# Shaping an antibody Fv against a Novosphingobium acyl carrier protein

The target is an acyl carrier protein from Novosphingobium, one of a family of small proteins that carry acyl chains between enzymes. The site considered here spans helical surface, adjoining loops and both ends of the chain, and it mixes acidic with hydrophobic residues.

Target sequence: MTVTAQAILSTIAAEAGLDEEALKPDATLEELDISSLDLASAVFALEDNFGIEVEPSDIDRSFTVSRLIDHVMSLADK

Starting Fv: VH: EVKLEESGGGLVQPGGSMKLSCVASRFDFSDYLINWVRQSPEKGLEWVAQISQGSKSYATHYAESVKGRFTISRDDSKSSVYLQMNNLRAEDTGIYYCTGPRNYNWGQGTLVTVSA VL: DIVMTQAAPSVPVTPGESVSISCRSSKSLQAYYGLARLYWFLQRPGQSPQLLIYRASRRASGVPDRFSGSGSGTAFTLRISRVEAEDVGVYYCMQNEKGQLTFGAGTKLELK

In silico complex, binder last:
């Protein structure tokens, strides 16, 4: 069993203070008003929860939700 | 709310073996890293072992003080993590907690006493 | 290994006073926007540890706003304003850089 996209989405939503349904796949983090602080906090939560090491400088607020999830999923294999 | 519950502790003689269990409820355990941490008066809180989820091939890591003697394992179908402890020493005495999920939730702990 | 040091084993306090508890790491902890892999726990008598502050400065759910965390690099502080009787217990800092947790020795908060 692998870390699911839904588990990653739930973690991001919780750190950003958003309902999961608000995180539309094609919306950018900037459009969702997810701050750089919220994004950094989500990066730490992904490591704490799942052991996924996300380099904060490899992502930014211009990512769509789907791109961010895909990026994190690609790291789960490492 | 997240719930973790440790069990399996008790009194054991030096050189003996014991297996601890941690059962999780109210969340999907299979997605999460799980740690064992122990607490003693002499050393305070001390990390013992970690097991990753299936996407990381259930990778394990151990504190140097227990490497070769302890084995962490998990059974996601039972929402459980285990710590097999072999060749126990007096210094292994302490309260053993499982922790980590959902911003470091802790169980209540199970006492292990290693005494002649 | 990153060694965590809490220099004060205990801190006496009168209810209503403010107190700060210090924690130092042997290596600088990487930080972004004031967040670092530094955590504060409270262990009340007879209980398991309870998370108070995560990522150096964020309060865990349900933790009163009189608790705050600050610091970066190698020096971190937990501040408790208007201490109450329920705040007695042992406060531990912990780091989780690179996945291996290490803890400070604890600082006991005692009422005078």
């Amino acid at each position: 069993m692998t870390v699911t996209a839904q588990a990653i989405l739930s973690t991001i939503a919780a750190e950003a203070g958003l309902d999961e349904e608000a995180l539309k796949p094609d919306a950018t983090l900037e459009e969702l008003d997810i701050s750089s602080l919220d994004l950094a906090s989500a990066v730490f939560a992904l490591e704490d929860n799942f052991g996924i090491e996300v380099e904060p400088s490899d992502i930014d607020r211009s990512f769509t939700v789907s791109r961010l999830i895909d990026h994190v999923m690609s790291l789960a294999d490492k | 709310e997240v719930k973790l519950e440790e069990s399996g502790g008790g009194l054991v003689q030096p050189g003996g073996s014991m297996k601890l269990s941690c059962v999780a409820s109210r969340f999907d355990f299979s997605d999460y890293l799980i740690n064992w941490v122990r607490q003693s008066p002499e050393k305070g809180l001390e990390w013992v072992a970690q097991i990753s989820q299936g996407s990381k091939s259930y990778a394990t890591h151990y504190a140097e003080s227990v490497k070769g003697r302890f084995t962490i394992s998990r059974d996601d179908s039972k929402s459980s993590v285990y710590l097999q402890m072999n060749n126990l020493r007096a210094e292994d005495t302490g309260i053993y907690y499982c922790t980590g999920p959902r911003n470091y939730n802790w169980g209540q702990g199970t006492l292990v006493t290693v005494s002649a | 290994d990153i060694v965590m040091t809490q220099a004060a084993p205990s801190v006496p306090v009168t209810p209503g006073e403010s107190v700060s508890i210090s924690c130092r790491s042997s290596k600088s902890l990487q930080a972004y926007y004031g967040l670092a892999r530094l955590y504060w726990f409270l262990q009340r008598p007879g209980q398991s540890p309870q998370l108070l502050i995560y990522r150096a400065s964020r309060r865990a759910s349900g933790v009163p706003d009189r608790f705050s965390g600050s610091g970066s690099g190698t020096a971190f502080t937990l501040r408790i304003s208007r201490v109450e009787a329920e705040d007695v217990g042992v406060y531990y800092c912990m780091q989780n850089e690179k996945g291996q947790l290490t803890f400070g020795a604890g600082t006991k908060l005692e009422l005078k």

Residues are numbered sequentially along each chain, not by an antibody convention. All structures and binding effects are model predictions, and experiments might show something different. Each variant is built on, and compared with, the best design so far, called the baseline.

## 1. Light-chain R55F

The first swap replaces arginine with phenylalanine in CDR-L2. The starting Fv cannot be placed reliably on the target, so the arginine's contacts are unknown. With R55F applied, predicted binding is greatly enhanced, and the variant becomes the baseline. The ring lies against target S41, F44, A45 and D48, a partly hydrophobic helical face that probably suits it better than a flexible, charged side chain.

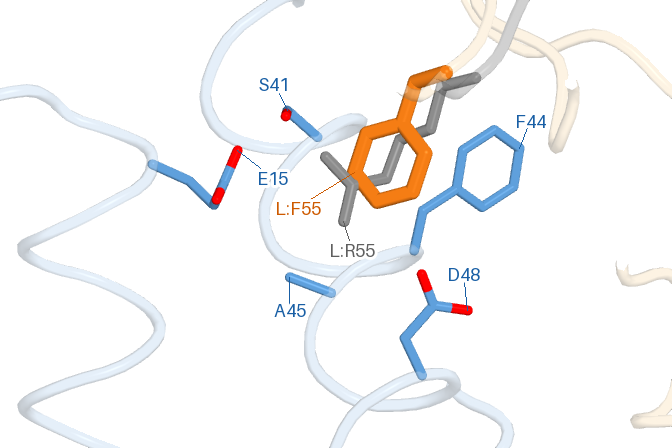
Light-chain R55F, with the old side chain in gray, the new one in orange, and target E15, S41, F44, A45 and D48 in blue. Throughout, dashed lines are the polar contacts of just the one model drawn; the text counts only contacts that most of the models share.

## 2. Heavy-chain L33I

In CDR-H1, L33 rests on target F50 and forms a backbone-to-backbone hydrogen bond with target N49. Against the target, L33I is predicted to make for an essentially unchanged binder, so the baseline stands. Isoleucine keeps these contacts and also leans on N49, as might be expected of an isomer held by its backbone.

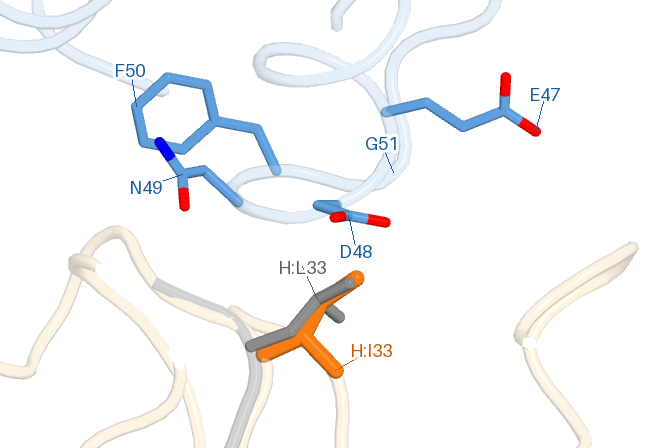
Heavy-chain L33I beside target D48, N49, F50 and G51.

## 3. Heavy-chain D31Y and Q53N

D31, in CDR-H1, touches target V3, A7 and F50 and hydrogen-bonds to T4. Q53, in CDR-H2, lies against target F50 and bonds to its backbone. Bearing both swaps, the Fv is expected to bind less strongly, and the pair is set aside. Y31 spreads over target M1 to T4, A7 and F50 but lacks the T4 bond, while N53 keeps only the backbone bond. This variant alone cannot show which swap is responsible.

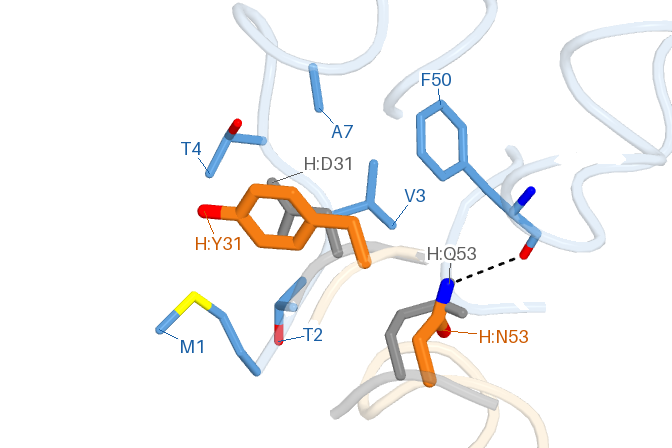
Heavy-chain D31Y and Q53N with target M1 to T4, A7 and F50.

## 4. Heavy-chain Q53N

Here only the glutamine that touches and bonds to target F50 changes. Under Q53N, computed affinity goes up, and the swap joins the baseline. The F50 backbone bond survives, heavy-chain S55 gains hydrogen bonds to target D77 and the V3 backbone, and heavy-chain K56 reaches the backbone of target K78. The shorter amide may let the loop settle closer. The comparison also implicates D31Y in the previous setback.

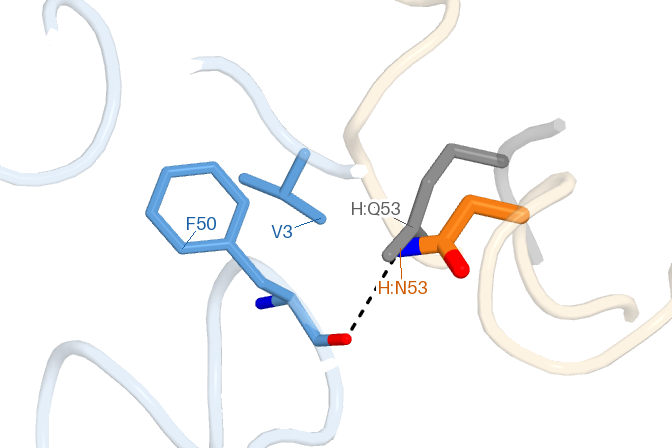
Heavy-chain Q53N near target V3 and F50.

## 5. Heavy-chain G54Y

G54, in CDR-H2, only grazes target M1. G54Y renders the Fv neither more nor less potent in modelled binding and is not kept. The tyrosine settles against M1, but heavy-chain S55 loses its backbone bond to that residue, so gain and loss may cancel.

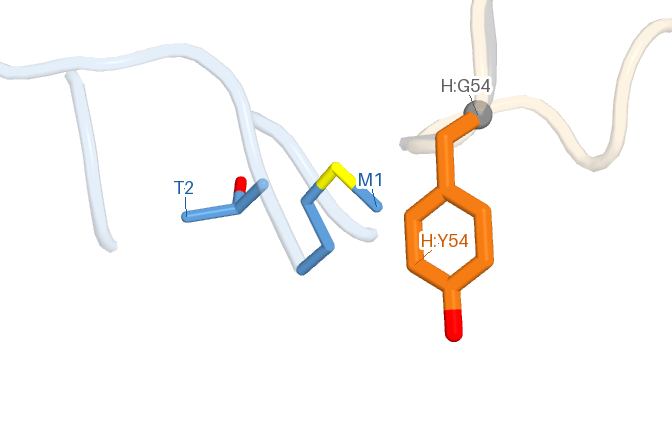
Heavy-chain G54Y beside target M1 and T2.

## 6. Heavy-chain Y32F and light-chain Y32K

Heavy-chain Y32, in CDR-H1, contacts target N49 and F50, while light-chain Y32, in CDR-L1, covers target A40, F44 and P56. With both swaps applied, predicted binding is reduced, and the baseline stands. Phenylalanine preserves the contacts at its position, whereas lysine loses A40, and heavy-chain S55 loses its bond to target D77. Placing a charge on a hydrophobic patch is the likelier cause, although neither swap is isolated.

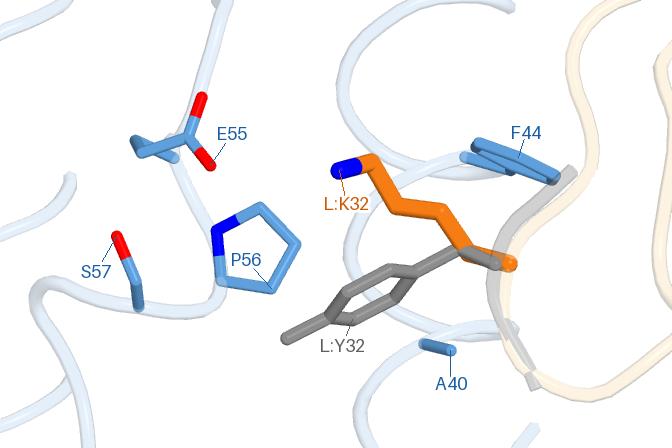
Light-chain Y32K with target A40, F44, E55, P56 and S57.

## 7. Light-chain R58S

R58, in CDR-L2, forms salt bridges with target E15 and D38 and hydrogen-bonds to target S41 and the E15 backbone. R58S makes for a far worse predicted binder and is discarded. Serine holds no lasting contact, and some heavy-chain contacts disappear too. The long cationic side chain probably both complements the acids and steadies the whole Fv.

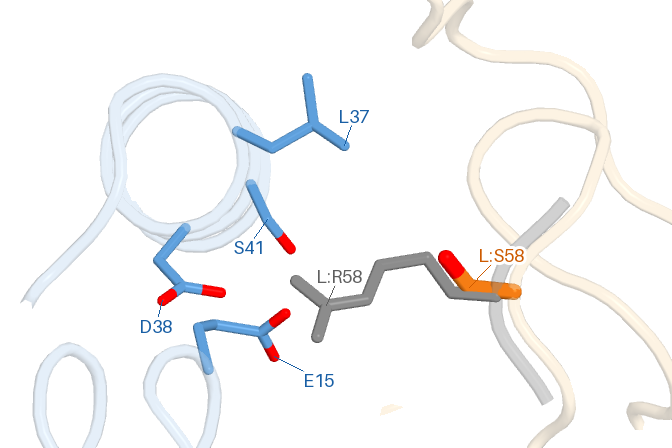
Light-chain R58S facing target E15, L37, D38 and S41.

## 8. Light-chain F55K

F55, in CDR-L2, sits on target S41, F44, A45 and D48. Bearing F55K, the Fv is expected to bind much less strongly, so phenylalanine stays. Lysine gains a salt bridge to target E15 and a bond to the S41 backbone but gives up A45 and D48. Since arginine also fares poorly, hydrophobic coverage appears to matter more here than charge pairing.

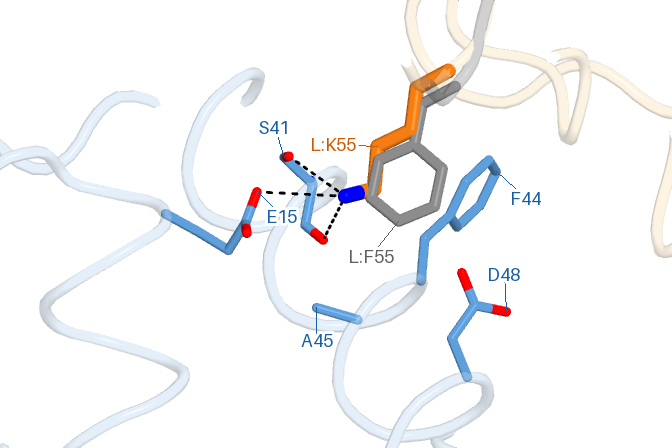
Light-chain F55K among target E15, S41, F44, A45 and D48.

## 9. Heavy-chain Y32R and light-chain Y54I

Heavy-chain Y32 lies against target N49 and F50, and the light-chain framework residue Y54 touches and hydrogen-bonds to target E15. Under these swaps, computed affinity holds roughly steady, and neither is kept. Arginine retains the N49 and F50 contacts, while isoleucine scarcely reaches E15. That bond may be dispensable, or rearranged heavy-chain contacts around target M1 may compensate.

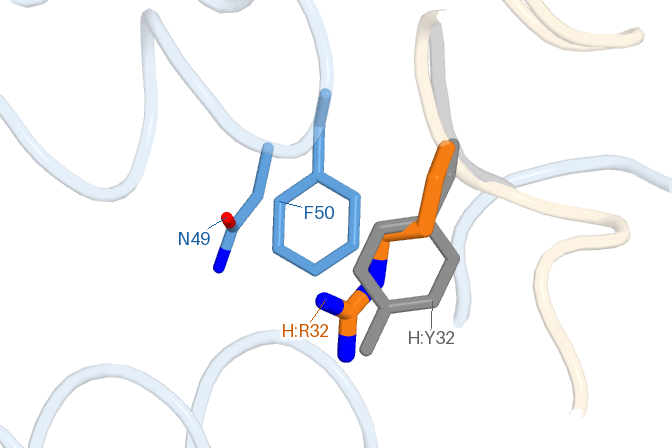
Heavy-chain Y32R beside target N49 and F50.

## 10. Light-chain Y33H

Y33, in CDR-L1, meets target S36, L37 and A40. Y33H renders the Fv about equally potent in predicted binding, leaving the baseline unchanged. Histidine keeps S36 and A40 but loses L37, which suggests that a smaller ring suffices.

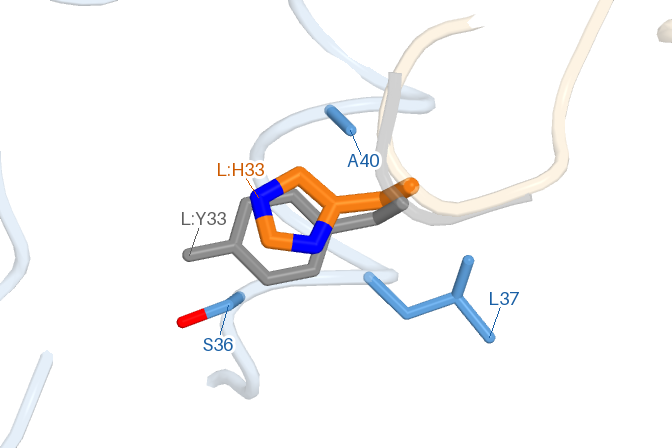
Light-chain Y33H with target S36, L37 and A40.

## 11. Heavy-chain N53L and light-chain R58Y

Heavy-chain N53 bonds to the backbone of target F50, and light-chain R58 engages target E15, D38 and S41. With both swaps applied, modelled binding is sharply reduced, and the variant is dropped. Leucine rests on target V3 and F50 without the hydrogen bond, and tyrosine merely leans on S41. Either loss of polar bonding could account for the decline.

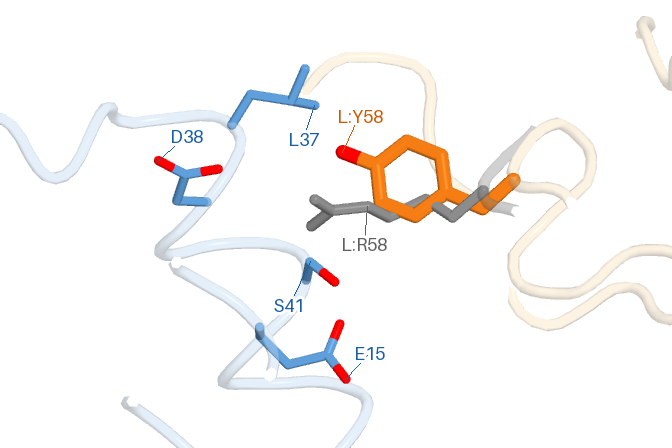
Light-chain R58Y near target E15, L37, D38 and S41.

## 12. Heavy-chain D31Y and Y104K

In the current baseline, D31 touches target V3 and F50, while Y104, in CDR-H3, only brushes target D48. Together the swaps make for a better predicted binder, and both enter the baseline. Y31 covers target M1 to T4, A7 and F50, whereas K104 has no persistent target contact.

It is tempting to credit the tyrosine, but variant 3 has the same coverage and differs from this one only in lacking Y104K. The lysine swap therefore makes the difference, at least when Y31 is present. Its contacts do not explain why, though longer-range attraction to the acidic target is plausible.

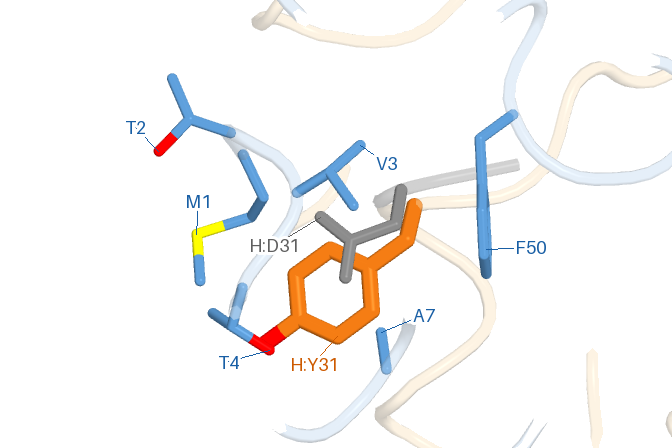
Heavy-chain D31Y alongside target M1 to T4, A7 and F50.

## 13. Heavy-chain N53M

This swap replaces the CDR-H2 amide that bonds to the backbone of target F50. Bearing N53M, the Fv is predicted to bind far less strongly, so asparagine remains. Methionine touches F50 without the bond, and heavy-chain G54 and S55 lose their bonds to the backbones of target M1 and V3. As with leucine, a nonpolar side chain seems unable to anchor the loop.

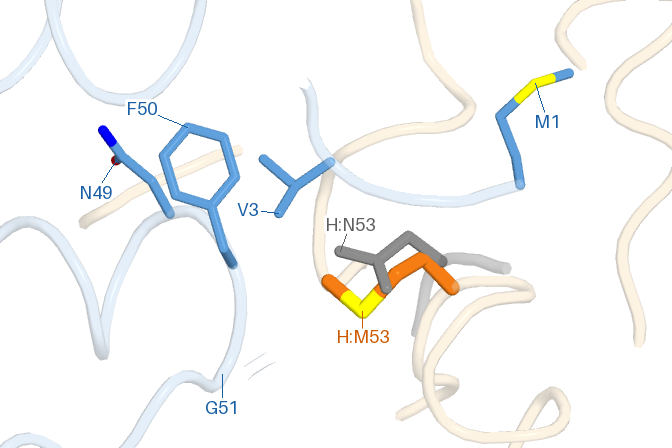
Heavy-chain N53M with target M1, V3, N49, F50 and G51.

## 14. Heavy-chain S30W

S30, in CDR-H1, touches target M1. Under S30W, expected affinity stays about level, and serine is retained. Tryptophan likewise contacts only M1, so its extra bulk apparently finds nothing more to cover.

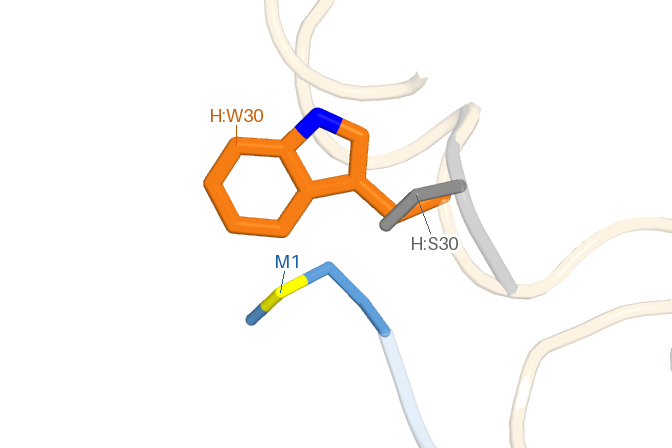
Heavy-chain S30W next to target M1.

## 15. Light-chain R37Y

R37, in CDR-L1, lies along target F44 and E47 and forms salt bridges with E47 and D48. R37Y renders the Fv much less potent in computed binding and is not adopted. Tyrosine still touches F44 and E47, and hydrogen-bonds to E47 and the F44 backbone. These neutral bonds are probably a poor substitute for a positive charge between neighbouring acids.

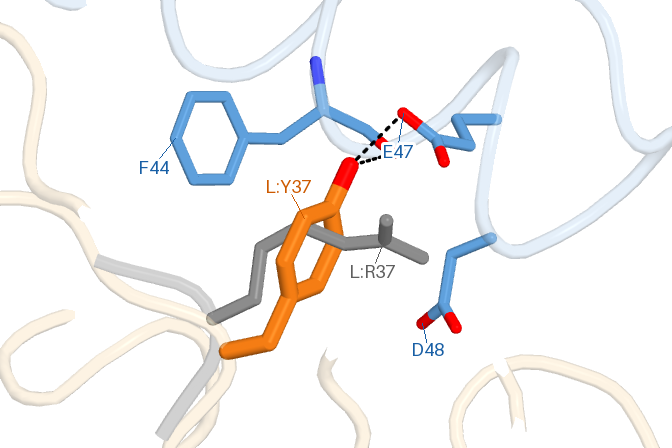
Light-chain R37Y facing target F44, E47 and D48.

## The resulting design and the target's preferences

The best design is variant 12, which carries light-chain R55F and heavy-chain D31Y, Q53N and Y104K. It is predicted to bind far better than the starting Fv, and its interface is modelled with confidence.

Final Fv: VH: EVKLEESGGGLVQPGGSMKLSCVASRFDFSYYLINWVRQSPEKGLEWVAQISNGSKSYATHYAESVKGRFTISRDDSKSSVYLQMNNLRAEDTGIYYCTGPRNKNWGQGTLVTVSA VL: DIVMTQAAPSVPVTPGESVSISCRSSKSLQAYYGLARLYWFLQRPGQSPQLLIYFASRRASGVPDRFSGSGSGTAFTLRISRVEAEDVGVYYCMQNEKGQLTFGAGTKLELK

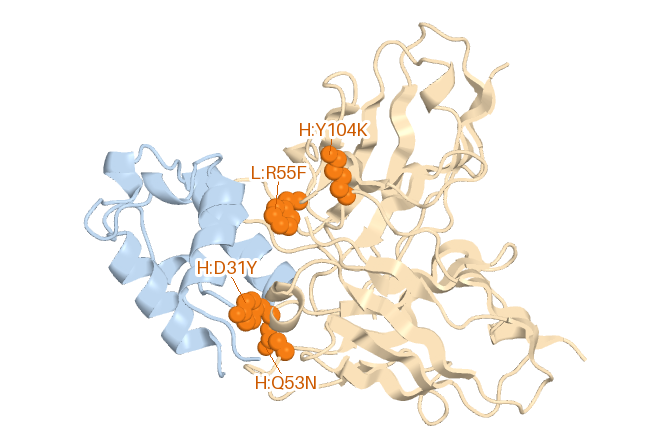
The final complex, with the target in pale blue, the Fv in pale orange, and side chains that differ from the start as orange spheres.

On the light chain, the predictions favor a hydrophobic ring at position 55, over target F44 and A45, flanked by arginines: R58 for target E15 and D38, and R37 for target E47 and D48. On the heavy chain, they favor a short amide at position 53, bonded to the backbone of target F50, and they support Y31 only as tested alongside K104. Heavy-chain R102 also pairs with target E15 and D48, although no variant tests it.

The predictions argue against removing either light-chain arginine, putting a positive charge at light-chain 55 or possibly 32, and making heavy-chain 53 nonpolar. Added bulk at heavy-chain 30 or 54, and conservative swaps at position 33 of either chain, are tolerated without benefit. Although the target is acidic, the favored binder places its positive charge selectively, meeting the acids with arginine and the hydrophobic surface between them with an aromatic ring.